# Side-chain changes in a minibinder for a Nocardia helix-turn-helix protein

The target is a helix-turn-helix domain-containing protein from Nocardia.

Target sequence: MPSSSRRPSPSSSTPPGVDGPPEEEAWLSTPDLAARWKLPPKTIASWASSGAGPRFARLGRHRRYRLSDIRTWEFQQLEKTGPHSPTAAVSVRHDDETWLTSVELAARLQISARTLDSWATTGTGPRHARLGRHRRYRLADIRTWESQRLDATVTGHPTR

Starting minibinder: SPFLSEEEREAIEIARRYPAPERTMRNAVNISADFIAEQVQRAQQAAQQGQQLQMSDSEQDFFEQTLYLVLVNPDFRRRFLEALGERLRRLAQ

Here is the predicted structure of the unmutated complex.
Amino acid sequence: MPSSSRRPSPSSSTPPGVDGPPEEEAWLSTPDLAARWKLPPKTIASWASSGAGPRFARLGRHRRYRLSDIRTWEFQQLEKTGPHSPTAAVSVRHDDETWLTSVELAARLQISARTLDSWATTGTGPRHARLGRHRRYRLADIRTWESQRLDATVTGHPTR
Amino acid sequence: SPFLSEEEREAIEIARRYPAPERTMRNAVNISADFIAEQVQRAQQAAQQGQQLQMSDSEQDFFEQTLYLVLVNPDFRRRFLEALGERLRRLAQ
Repeated sequence: MPSSSRRPSPSSSTPPGVDGPPEEEAWLSTPDLAARWKLPPKTIASWASSGAGPRFARLGRHRRYRLSDIRTWEFQQLEKTGPHSPTAAVSVRHDDETWLTSVELAARLQISARTLDSWATTGTGPRHARLGRHRRYRLADIRTWESQRLDATVTGHPTR
Repeated sequence: SPFLSEEEREAIEIARRYPAPERTMRNAVNISADFIAEQVQRAQQAAQQGQQLQMSDSEQDFFEQTLYLVLVNPDFRRRFLEALGERLRRLAQ
């Protein structure tokens, strides 16, 4: 057992995103992006044609989107909704990648479309992004908002 | 449908593979049917006053997402059309 030497290059101080270049270089198709945002593929194709939406590369006759460019564009859309106080104390990475529509959020919270619209207009609901004219909610932001309301209204067993 | 694009067929398959919980599906159906029936009533009232229905960006997004679910989710489509039909019949009374 004499050759139990360490790895040749333990470069350990790197930020988390640098150690995973294959995931940061992941490429998504138009259908993948449509599934991510729950939008019709034609909507995404229209944005590509008009120069809206994330940057993309053409590979043959297909468009491909780098995940890092998608995330950059998503954060820009989140910033456009104005300042919110996101207390993401318990955000997990998977929840940062999951998006819900207004219909899905209204169903989750058991509220009407009118109530959700009022919350978005007054800035009292979960943080959202506008992807084109479509309001979309990141699951991480929804969970943060739910936690804040649970802490404020707990009477033993939180109900809505 | 043999006339759907490859992308539409993939979206349908994703919806089939990851079905929503029953309560979530029921809530989404009812909220969407209530919303659409409300817009029909608003449109009828606006027409009686010589006006056209105006929907906000948020209302338009909600409407378009409802249409998307009708397109890609057969279970939602079936339940939604039934629920909307019930509401529209009541509205006509």

All structures and binding effects here are computed predictions, so they may be mistaken.

## D61T

D61T, in binder helix 3, ranks worse than the starting design, which remains the incumbent. Asp61 forms a salt bridge with target Arg136, hydrogen-bonds to the backbone of Arg135, and both rests against and hydrogen-bonds to His134. With threonine, the model cannot place the binder reliably. A neutral, branched side chain is probably a poor substitute for a carboxylate beside this basic strand.

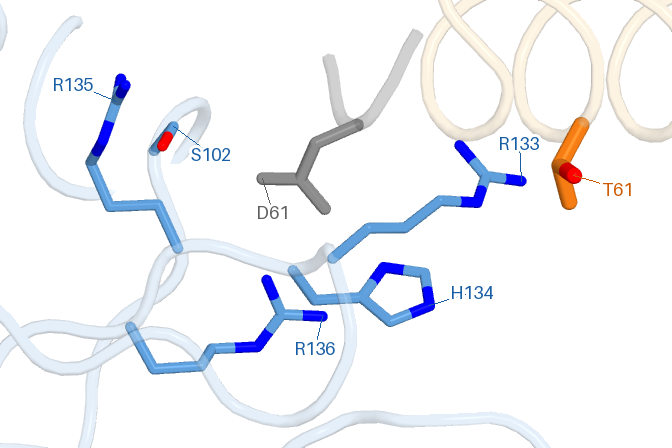
D61T laid onto the earlier design's pose, with the old side chain gray, the new one orange, and target residues including His134, Arg135 and Arg136 blue. Each close-up shows one of several predicted models, with close polar atoms joined by dashes; the description keeps to bonds found in a majority of the models.

## E7D

E7D, in helix 1, is expected to help, and this variant becomes the incumbent. Asp7 lies against target Pro31 and Pro41 just as glutamate does. Elsewhere, binder Asn27 gains contact with target Gln110, while binder Phe35 and Ser58 lose their packing against target Ala113 and Asp117, respectively. The shorter acid may let the binder settle differently, but these mixed shifts do not clearly explain the gain.

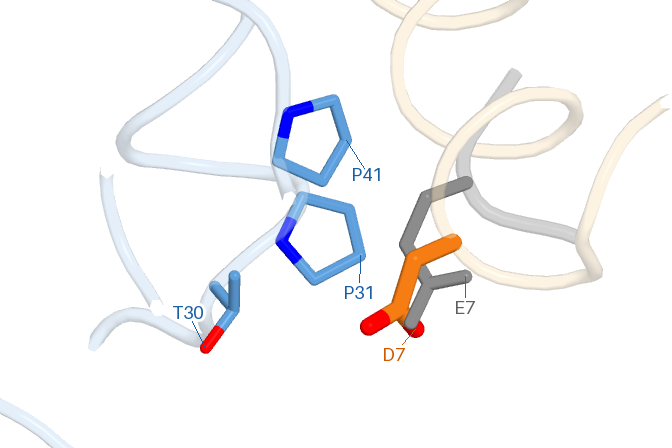
E7D beside target Thr30, Pro31 and Pro41.

## I31M

With I31M, the design is far less likely to bind, by the model, so isoleucine stays. Ile31, in binder helix 2, covers target Ala106 and Ala107, whereas the methionine variant has no dependable docked position. Alanines offer a shallow surface, which may suit a compact, branched side chain better than a long, flexible one.

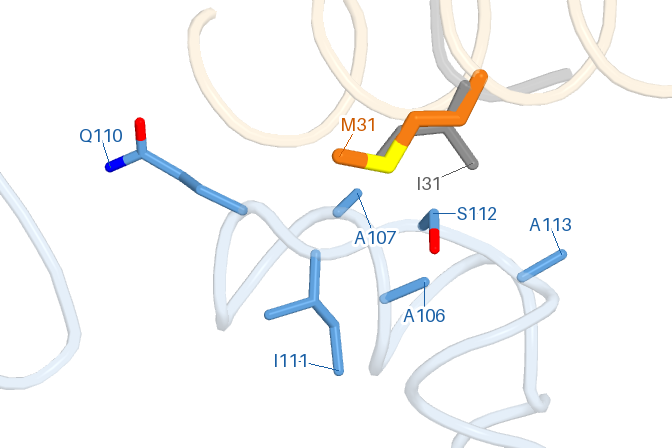
I31M laid onto the earlier design's pose, near target Ala106, Ala107, Gln110 and Ala113.

## S32Y

S32Y ranks far worse and is dropped. Ser32, also in binder helix 2, only grazes target Val103, and with tyrosine there the binder's placement becomes uncertain. A residue that makes little contact can still occupy a tight space, and this one may have no room for a ring.

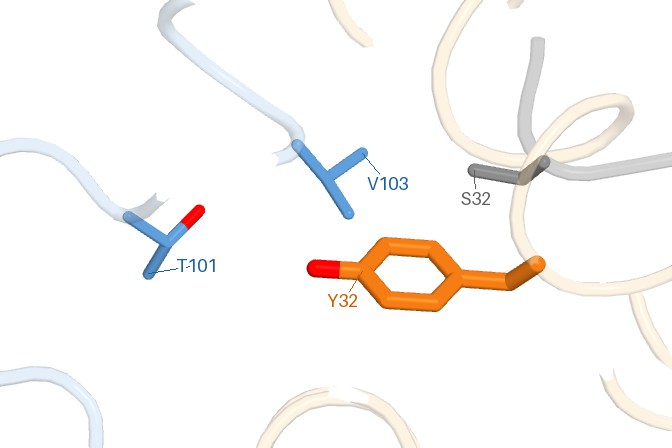
S32Y with target Thr101 and Val103.

## S58G

S58G, in helix 3, ranks better and joins E7D in the incumbent. Ser58 hydrogen-bonds to target Asp117 and Arg135, which glycine merely brushes. In exchange, binder Phe35 regains target Ala113, and binder Asp61 and Gln65 form hydrogen bonds with target Ser102 and Arg136, respectively. Packing is lost between binder Asn27 and target Gln110, and between binder Gln65 and target Val103. Removing the side chain perhaps lets the helix seat in a way that outweighs serine's hydrogen bonds.

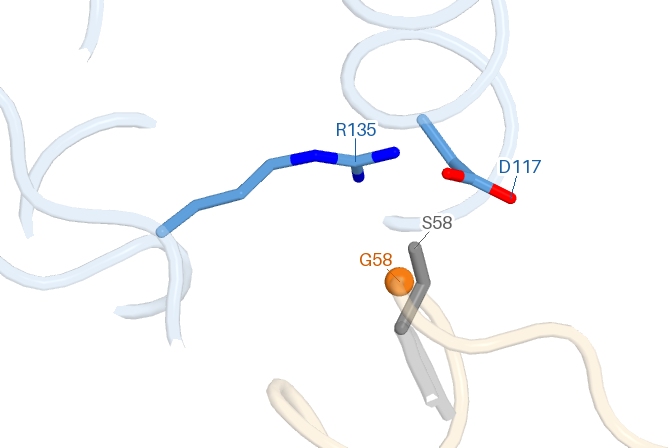
S58G opposite target Asp117 and Arg135.

## A20M

By the model, A20M makes binding more likely, and the change is carried forward. Ala20 sits in a binder loop with no consistent target contact, while methionine just reaches target Glu104. So light a touch does not really account for the improvement.

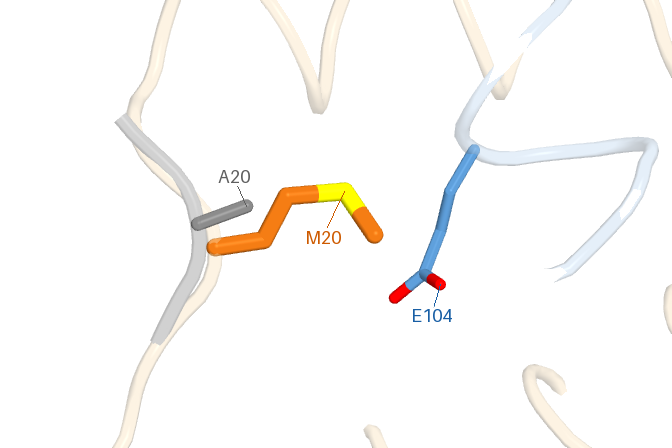
A20M near target Glu104.

## F62A

F62A is expected to hurt badly, and the incumbent stands. From binder helix 3, Phe62 spreads across target Ser102, Val103, Ala106 and Ala113. Alanine keeps only a faint contact with Val103. Binder Ile31 picks up target Ala107 and binder Gln60 hydrogen-bonds to target Arg133, but these evidently cannot replace a broad ring covering a mostly nonpolar patch.

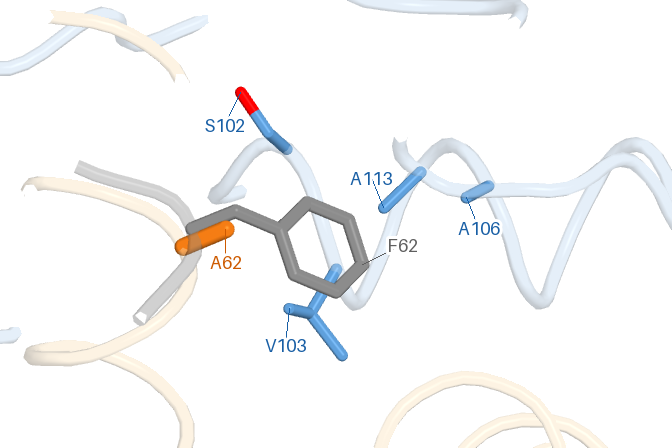
F62A with target Ser102, Val103, Ala106 and Ala113.

## S32W

The S32W variant ranks far worse than the incumbent and is set aside. Tryptophan presses against target Val103, which serine hardly reaches, yet binder Phe62 loses its contact with target Ala106. Binder Ile31 gains target Ala107 without rescuing the result. Taken with S32Y, this suggests that a large aromatic at position 32 crowds the interface and disturbs more valuable packing nearby.

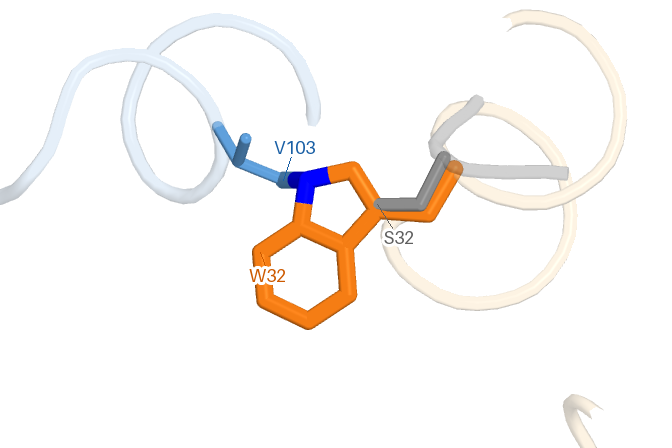
S32W next to target Val103.

## D61E

D61E leaves the ranking about where it is, so the incumbent keeps aspartate. Glutamate preserves the salt bridge to target Arg136 and the hydrogen bond and packing with His134, though it gives up the bond to the Arg135 backbone. Set beside D61T, this implies that the negative charge matters more than the exact length of the side chain.

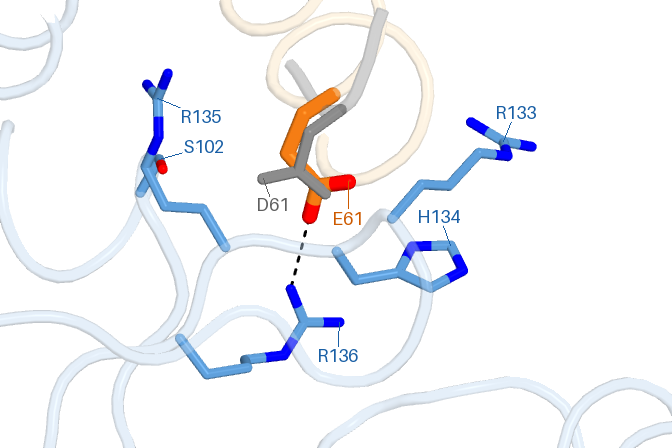
D61E with target Ser102 and Arg133 through Arg136.

## Y68W

Y68W, in helix 3, is expected to make little difference and is not kept. Tyr68 leans on target Lys38 and Leu39, and tryptophan extends that contact to Pro40 and Pro41. Either aromatic seems adequate for this stretch of the target, and the wider footprint brings no predicted benefit.

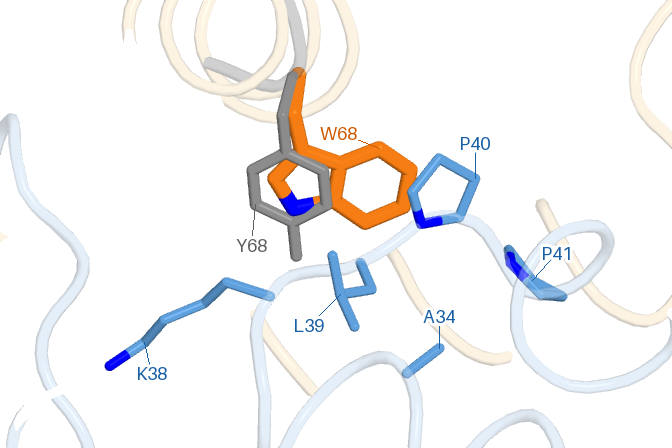
Y68W along target Lys38, Leu39, Pro40 and Pro41.

## R26Q

R26Q ranks about level with the incumbent, which is retained. Neither arginine nor glutamine at this helix 2 position holds a lasting contact with the target, which probably explains the indifference to charge. Binder Ile31 gains contact with target Ala107, to no apparent effect.

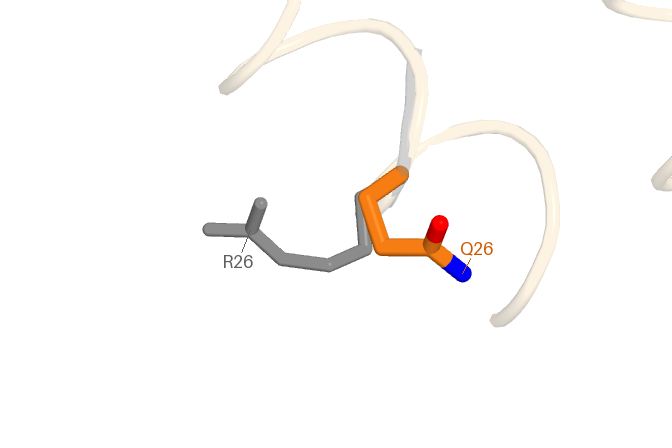
R26Q, with no target residue close enough to be drawn.

## E59H

With E59H, in helix 3, the model finds binding about as likely as before, and glutamate stays. Glu59 puts a negative charge near target Asp117, whereas histidine rests against that residue. Relieving a like-charge pairing is often useful, but here the repulsion may be too weak to matter.

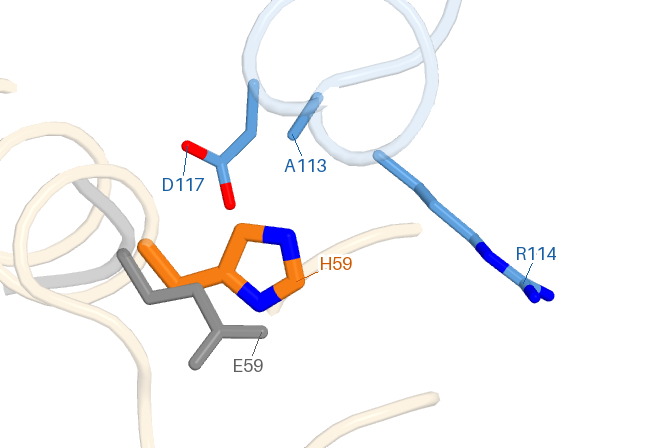
E59H near target Ala113, Arg114 and Asp117.

## Q65A

Q65A is expected to help and enters the incumbent alongside E7D+A20M+S58G. Gln65, in binder helix 3, hydrogen-bonds to the backbone of target Lys38 and lies against Thr101 and Val103. Alanine loses the bond but keeps the packing. Meanwhile, binder Asp61 gains packing against target Arg135, and the hydrogen bond to target His134 passes from binder Asp61 to Glu64. A small, helix-favoring residue plausibly fits this spot without the cost of confining a long polar side chain.

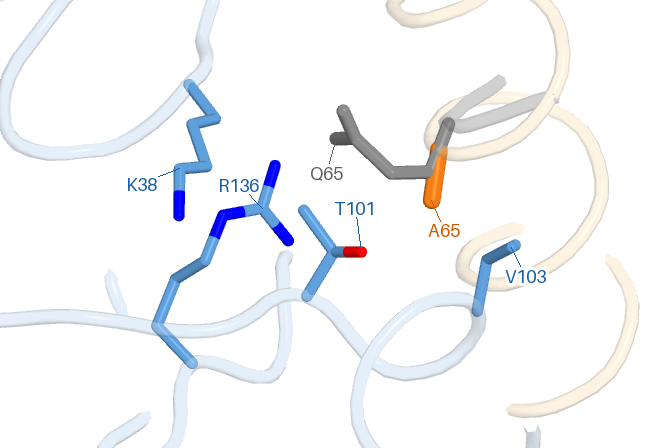
Q65A among target Lys38, Thr101, Val103 and Arg136.

## E59I

E59I ranks about the same as the new incumbent and is not adopted. Glu59 now only skims target Asp117, and isoleucine has no persistent target contact, although binder Glu64 gains packing against target His134. With histidine and isoleucine both tolerated, position 59 appears to contribute little.

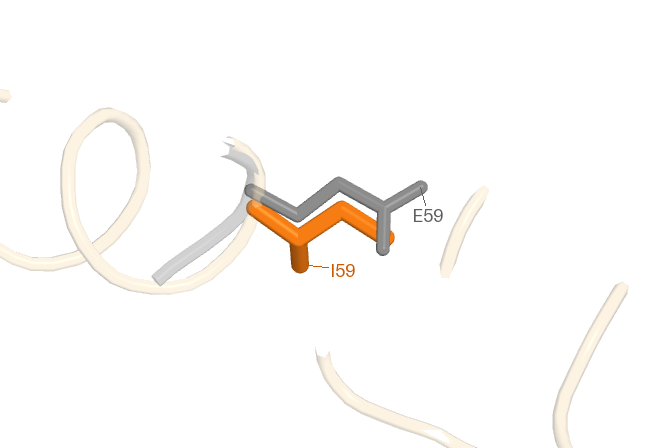
E59I, with no target residue near enough to show.

## I14A

I14A, in helix 1, is expected neither to help nor to hurt, so isoleucine remains. Ile14 sits against target Pro31, Asp32 and Ala35, all of which alanine scarcely reaches. New contacts may compensate: binder Ala11 meets target Pro41, binder Arg17 forms a salt bridge with target Asp32, and binder Glu64 settles against target His134.

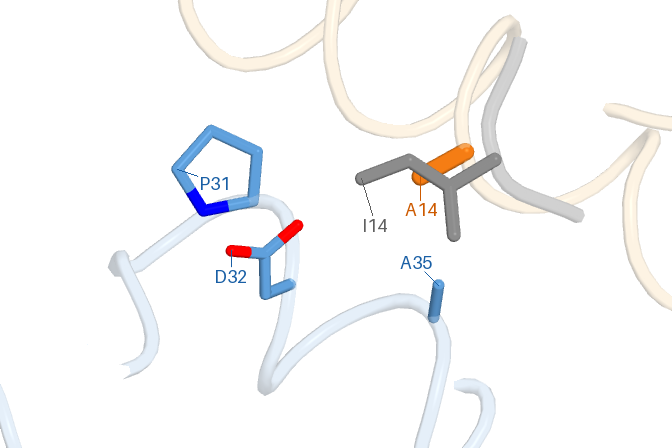
I14A facing target Pro31, Asp32 and Ala35.

## The final design and what the target wants

The best design overall is E7D+A20M+S58G+Q65A. It ranks far better than the start, and its interface is predicted with confidence.

Final sequence: SPFLSEDEREAIEIARRYPMPERTMRNAVNISADFIAEQVQRAQQAAQQGQQLQMSDGEQDFFEATLYLVLVNPDFRRRFLEALGERLRRLAQ

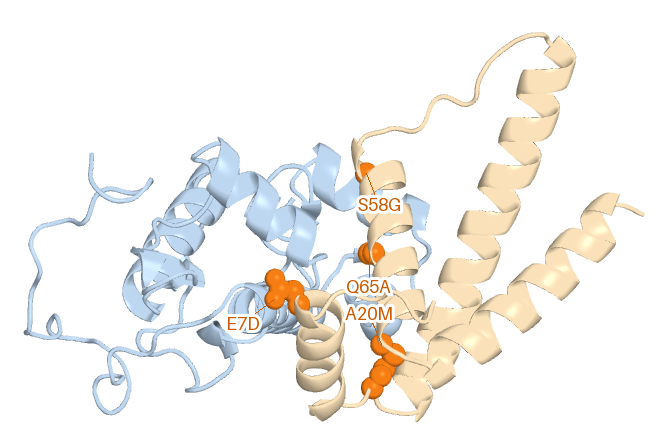
The whole final complex, with the target pale blue, the binder pale orange, and the side chains that differ from the start as orange spheres.

The predictions favor close nonpolar packing over target Val103, Ala106 and Ala113. On the binder, that means a broad ring like Phe62 and a compact, branched residue like Ile31. They also favor an acid at binder position 61, either aspartate or glutamate, to meet target His134 and Arg136. Binder Asn27, Phe35, Glu64 and Leu69 add contacts around these anchors, though no variant tests them.

In helix 3, the model prefers small residues at 58 and 65, where glycine and alanine outrank polar side chains despite the lost hydrogen bonds. It also prefers aspartate to glutamate at 7 and methionine to alanine at 20, for less obvious reasons. Tyrosine and tryptophan serve about equally at 68, and positions 14, 26 and 59 tolerate the changes tried.

By these predictions, the things to avoid in the binder are trimming Phe62 to alanine, swapping Ile31 for methionine, losing the acid at 61, and putting a bulky aromatic in place of Ser32.